# Substitutions in a minibinder against a Paenibacillus epimerase

The target is a nucleoside-diphosphate sugar epimerase from Paenibacillus.

Target sequence: MEREKDALVRHISRSHLELAKILHYKSEVAAHMAGLIGQIPDKNPAFADNETLLSQSVNVTRNVTSYLSSLADLEEALATNLGLVVKELESGEGDE

Starting binder: MDKKDLKKIIKALEKQKKLIEKALKYNDKQYEEVEKLYKESGKSEEDNDEKDEYKELFKSLKIEKNELVELYEKEDEFLEILKEFLK

All structures and binding effects here come from modeling, and none has been checked by experiment.

## L13->H + E50->A

The binder's L13 grazes target T61, and its loop residue E50 lies near the target's like-charged E2 and D6. Does L13->H + E50->A compromise predicted binding relative to the starting design?

Yes, it compromises it. H13 hydrogen-bonds to T61 and A50 removes the repulsion, but binder A12 loses its packing on T61, and D5 its packing on target V58. The histidine may disturb its neighbors. The starting design remains the running best.

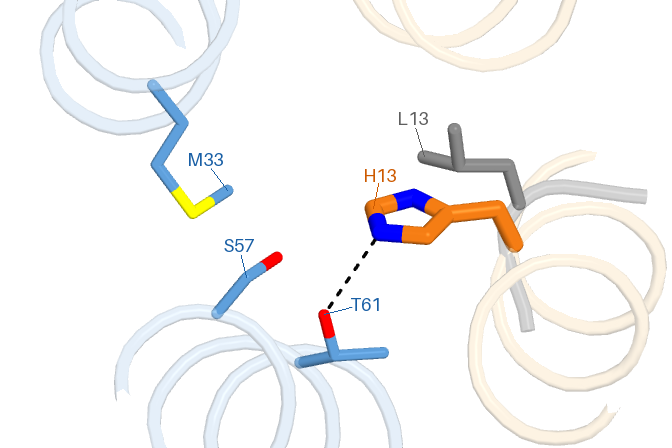
Binder L13->H beside target M33, S57 and T61, with the old side chain gray, the new one orange and target residues blue. Only one of the repeated predictions is pictured each time, with dashes for its possible hydrogen bonds; the text goes by what most predictions agree on, which may be fewer bonds.

## Q30->N + E64->Q

Binder Q30 hydrogen-bonds to target H16 and E75 and packs on L78, A79 and L82. Binder E64 also bonds to H16, close to E75. Would you expect Q30->N + E64->Q to push affinity up or down?

Far down, in the prediction, and the mutant is dropped. It cannot be placed reliably on the target, so its contacts are unknown. The shorter asparagine may fail to reach Q30's partners, though neither substitution is tested alone.

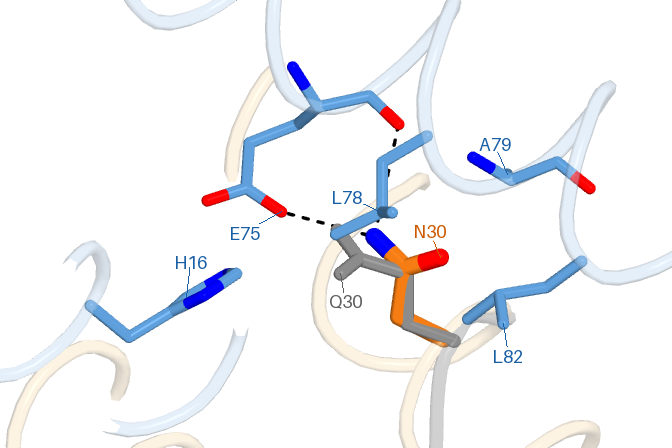
Binder Q30->N with target H16, E75, L78, A79 and L82.

## K36->N + E67->Q

Binder K36 rests on target V86, while binder E67 lies against A20, L23 and H24, hydrogen-bonding to the histidine. Does K36->N + E67->Q sacrifice modeled binding strength?

Yes, strength is sacrificed, and the running best stands. Both new residues keep the old contacts, which leaves the loss unexplained.

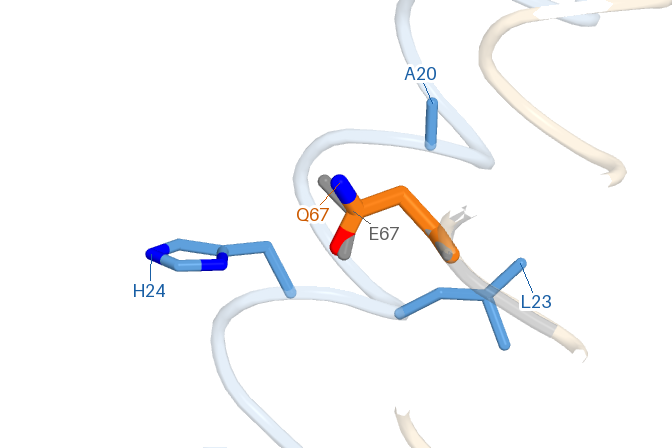
Binder E67->Q with target A20, L23 and H24.

## E64->A

Binder E64 packs against target H16 and hydrogen-bonds to it, with the target's acidic E75 nearby. Does E64->A compromise predicted binding relative to the running best?

No, it's an improvement, and it becomes the running best. A64 still touches H16, and binder V34 gains packing on target L82, although neither position 64 nor binder Q30 now bonds to H16. Removing a negative charge near E75 probably outweighs those bonds.

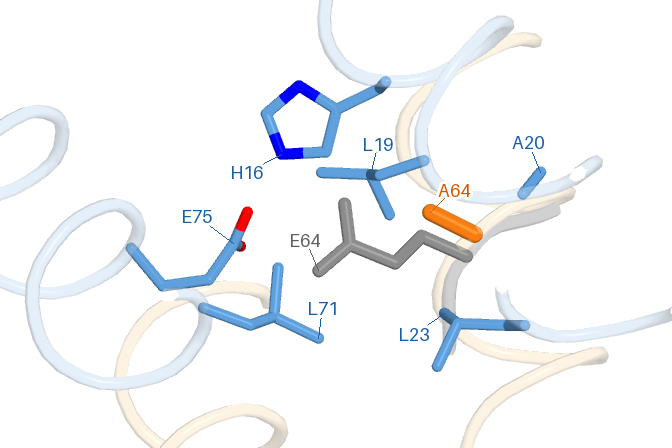
Binder E64->A with target H16, L19, A20, L23, L71 and E75.

## K8->R + I9->F

On the binder's first helix, K8 touches target V58, and I9 sits against S57 and V58. In your opinion, does K8->R + I9->F move computed affinity up or down?

Down, so the pair is discarded. R8 lies near the target's positive R62, and F9 shifts onto S57 and T61. Both leave V58, as does binder D5, so uncovering this hydrophobic side chain is a plausible cause.

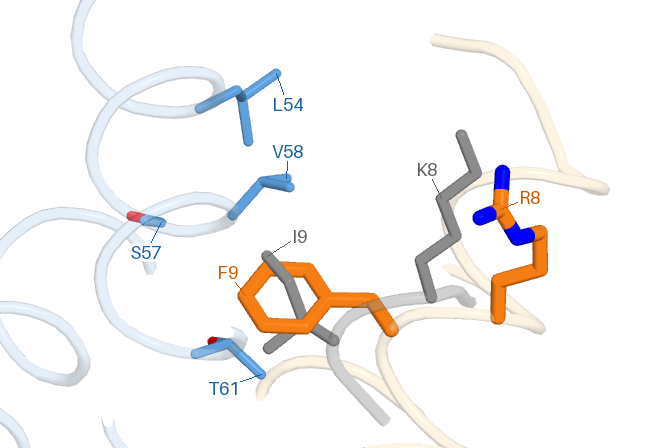
Binder K8->R + I9->F with target L54, S57, V58 and T61.

## Q16->N + V34->F

Binder Q16 hydrogen-bonds to target T65 and the T61 backbone while packing on V64, T65 and L68. Binder V34 touches target L82. Does Q16->N + V34->F sacrifice predicted binding strength?

Yes, a great deal, and the running best is unchanged. N16 keeps the T65 bond but loses T61 and V64. F34 reaches target V9 and I12 as well as L82, while binder Q30 loses its bond to the target's E75 backbone. The ring may wedge the helices apart, but its share of the loss is uncertain.

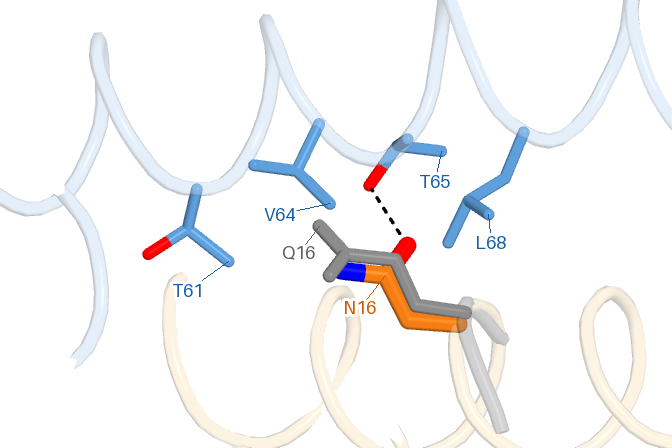
Binder Q16->N with target T61, V64, T65 and L68.

## D2->N + E40->I

Binder D2, in a loop, only brushes target E51 and L54. Binder E40 faces the target's like-charged E90 and E93. Does D2->N + E40->I compromise modeled binding relative to the running best?

No, it improves on it and is carried forward. I40 packs on target L89, N2 stays marginal, and binder N27 and L71 gain hydrogen bonds to target E75 and S27, respectively. Trading repulsion for hydrophobic contact at position 40 seems the likeliest reason, though N2 may contribute.

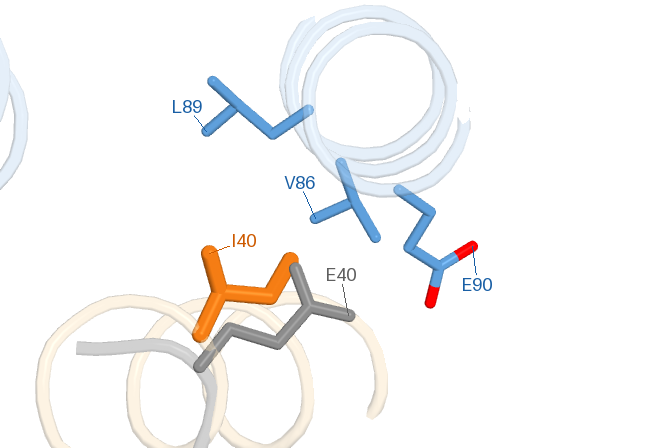
Binder E40->I with target V86, L89 and E90.

## A23->I + I81->V

Binder A23 barely reaches target A72 and E75, and binder I81 packs on target A34. Which way would you expect A23->I + I81->V to push affinity?

Neither direction, the model suggests, so the running best stays. I23 contacts target L68, L71, A72 and E75, but V81 pulls back from A34, and binder K22 loses its salt bridges to target D73 and E76. Gains and losses may cancel.

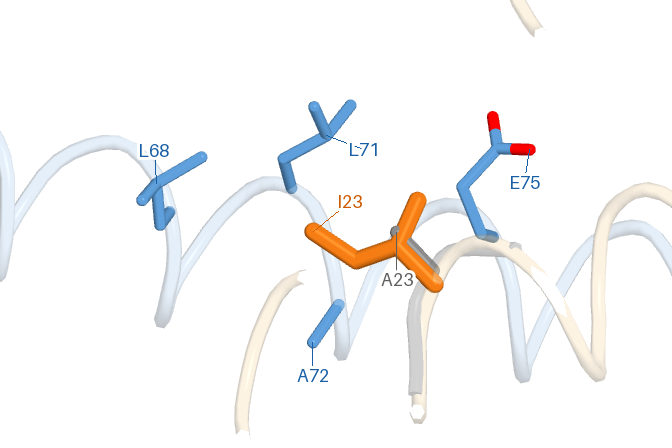
Binder A23->I with target L68, L71, A72 and E75.

## N2->D + A64->E

Binder N2 skims target L54, and binder A64 rests on target H16. Does restoring the original acids with N2->D + A64->E sacrifice computed binding strength?

Yes, it does, so N2 and A64 are retained. D2 remains peripheral. E64 and binder Q30 regain their bonds to H16, but E64 again sits near target E75, which loses its bond to binder N27. This fits the single E64->A result: the repulsion probably costs more than the bonds repay.

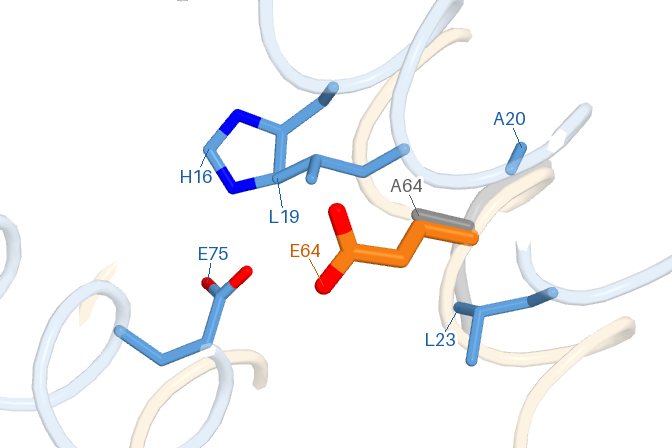
Binder A64->E with target H16, L19, A20, L23 and E75.

## E67->V + E75->I

Binder E67 covers target A20, L23 and H24 and bonds to H24. The binder's own E75 only grazes target V64 and L68. Does E67->V + E75->I compromise predicted binding relative to the running best?

Yes, it compromises it, and both are rejected. V67 keeps only L23, and I75 finds no lasting partner. Two beta-branched residues may suit the binder's second helix poorly, an effect that cannot be separated here from the lost contacts.

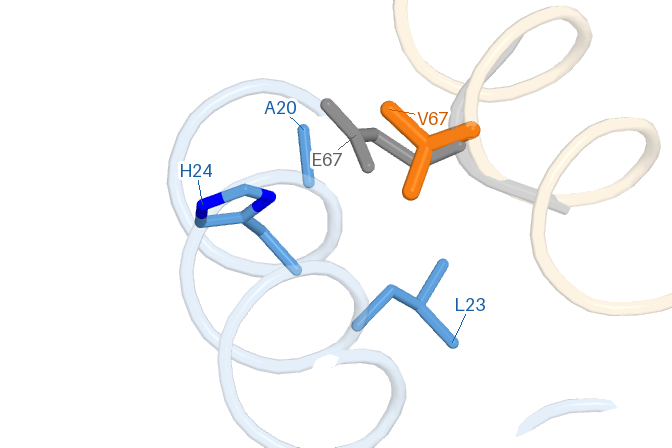
Binder E67->V with target A20, L23 and H24.

## D5->L + F85->K

Binder D5 touches target V58, and binder F85 lies on target I37 and I40, where a target helix gives way to a loop. What is your view: does D5->L + F85->K push modeled affinity up or down?

Up, making this mutant the running best. L5 packs on both L54 and V58, a natural match for leucine. K85 packs on I37 and G38 and hydrogen-bonds to the target backbone at G38 and I40, plausibly capping the helix end. Either substitution could supply the gain.

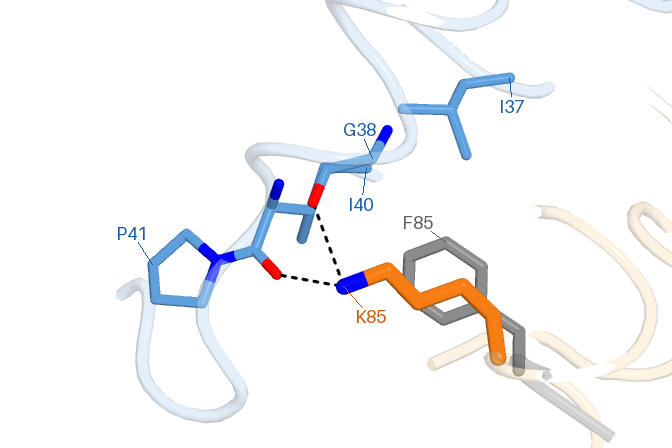
Binder F85->K with target I37, G38, I40 and P41.

## K22->M + E70->Q

Binder K22 packs on target A72 and forms salt bridges with D73 and E76. Binder E70 hardly touches target S27. Does K22->M + E70->Q sacrifice predicted binding strength?

No, strength is about preserved, and the running best stays. M22 keeps A72 without the salt bridges, and Q70 remains marginal. The bridges may be worth little, as is common where water competes for charges.

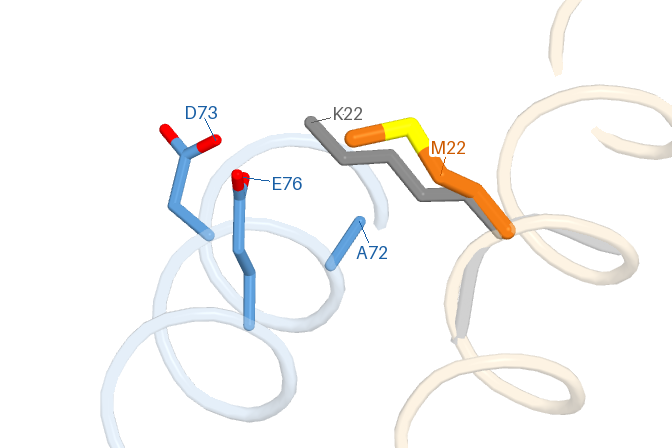
Binder K22->M with target A72, D73 and E76.

## Q16->S + E53->N

Binder Q16 bonds to target T61 and T65 and packs on V64 and L68. Binder E53 pairs with target R10 but sits near the acidic D6. Does Q16->S + E53->N compromise computed binding relative to the running best?

No, it roughly matches it and is not adopted. S16 makes little contact, but binder A12 and L19 pick up T65. N53 hydrogen-bonds to D6 and still packs on R10. These gains may compensate, and the tolerance for serine suggests that lost Q16 contacts alone do not explain the Q16->N + V34->F result.

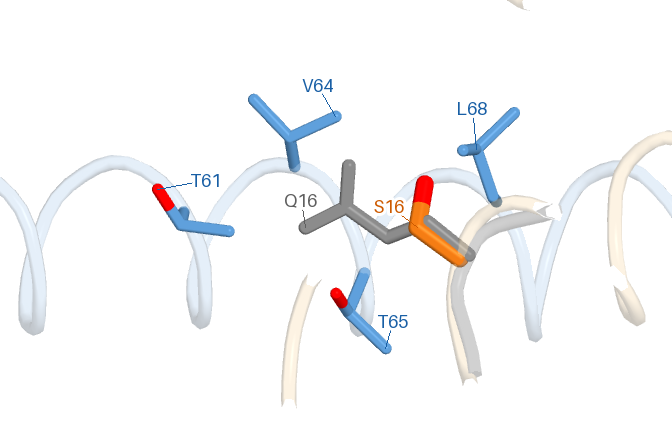
Binder Q16->S with target T61, V64, T65 and L68.

## E33->L + L37->F

Binder E33 lies against target L82 and G83, and binder L37 against target K5 and V86. Do you think E33->L + L37->F sends predicted affinity up or down?

Neither, it seems, and the running best holds. L33 adds target A79 and V86, while F37 adds V85 and L89. The contacts do not reveal why this broader packing brings no gain.

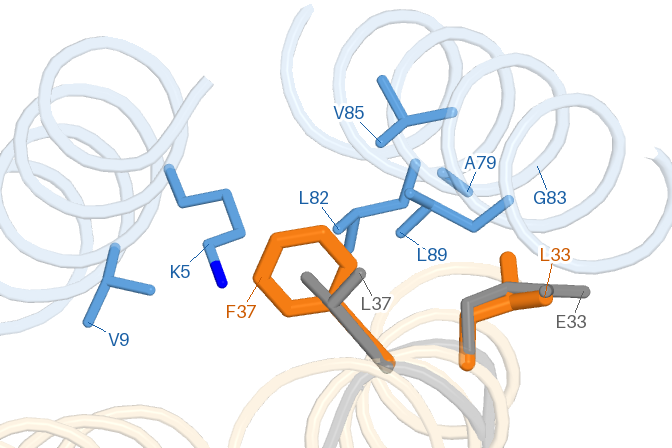
Binder E33->L + L37->F with target K5, V9, A79, L82, G83, V85 and L89.

## E67->G + F78->L

Binder E67 packs on target A20 and L23 and bonds to H24, while binder F78 spans target M33, A34 and I37. Does E67->G + F78->L sacrifice modeled binding strength?

No, strength is roughly preserved, though the mutant is not kept. G67 gives up nearly all contact and L78 loses I37, but binder E70 takes over the H24 bond and binder I81 reaches I37. Neighbors apparently fill in, so E67 need not be essential.

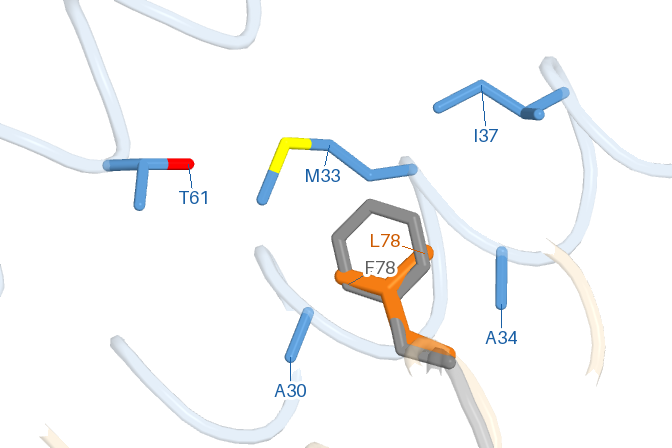
Binder F78->L with target A30, M33, A34, I37 and T61.

## A23->L

In the running best, binder A23 packs on target A72. Does A23->L compromise predicted binding?

No, it about matches the running best, which stays. L23 contacts target L71, A72 and E75, while binder K22 loses A72 and both salt bridges, as it does beside I23. Bulk here seems to redistribute contacts without a net benefit.

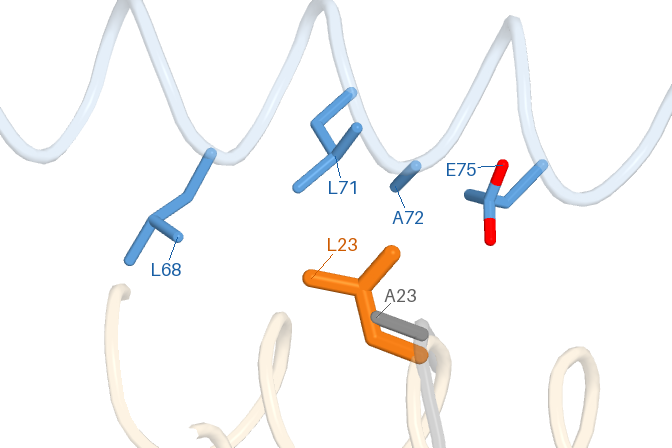
Binder A23->L with target L68, L71, A72 and E75.

## What this target wants from a binder

The best design overall carries D2->N + D5->L + E40->I + E64->A + F85->K and is predicted to bind far better than the start.

Final binder: MNKKLLKKIIKALEKQKKLIEKALKYNDKQYEEVEKLYKISGKSEEDNDEKDEYKELFKSLKIAKNELVELYEKEDEFLEILKEKLK

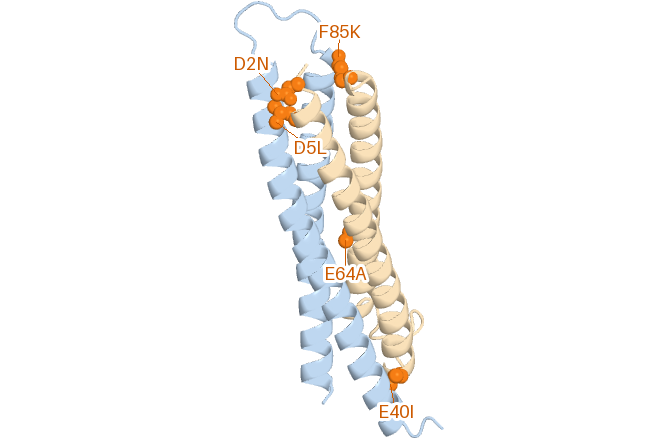
The final complex, with the target pale blue, the binder pale orange and side chains that differ from the start as orange spheres.

The predictions favor keeping acids away from the target's acidic patches. The clearest case is alanine at binder position 64, near target H16 and E75. Evidence from paired substitutions also favors aliphatic residues at binder positions 5, 9 and 40, covering target L54, V58 and L89, and lysine at 85 to bond with the target backbone at G38 and I40.

Binder Q30 appears worth keeping for its bonds to target E75 and its packing on L78, A79 and L82. Binder L19, Y26, L57 and L71 supply further modeled packing, but are never varied.

Binder positions 16, 22, 53, 67 and 78 tolerate some replacements, and added hydrophobic bulk at 23, 33 and 37 brings no predicted gain. The models disfavor the mutants carrying phenylalanine at 9 or 34, histidine at 13, asparagine at 16, 30 or 36, or valine at 67, although each of these comes with a second substitution that may share the responsibility.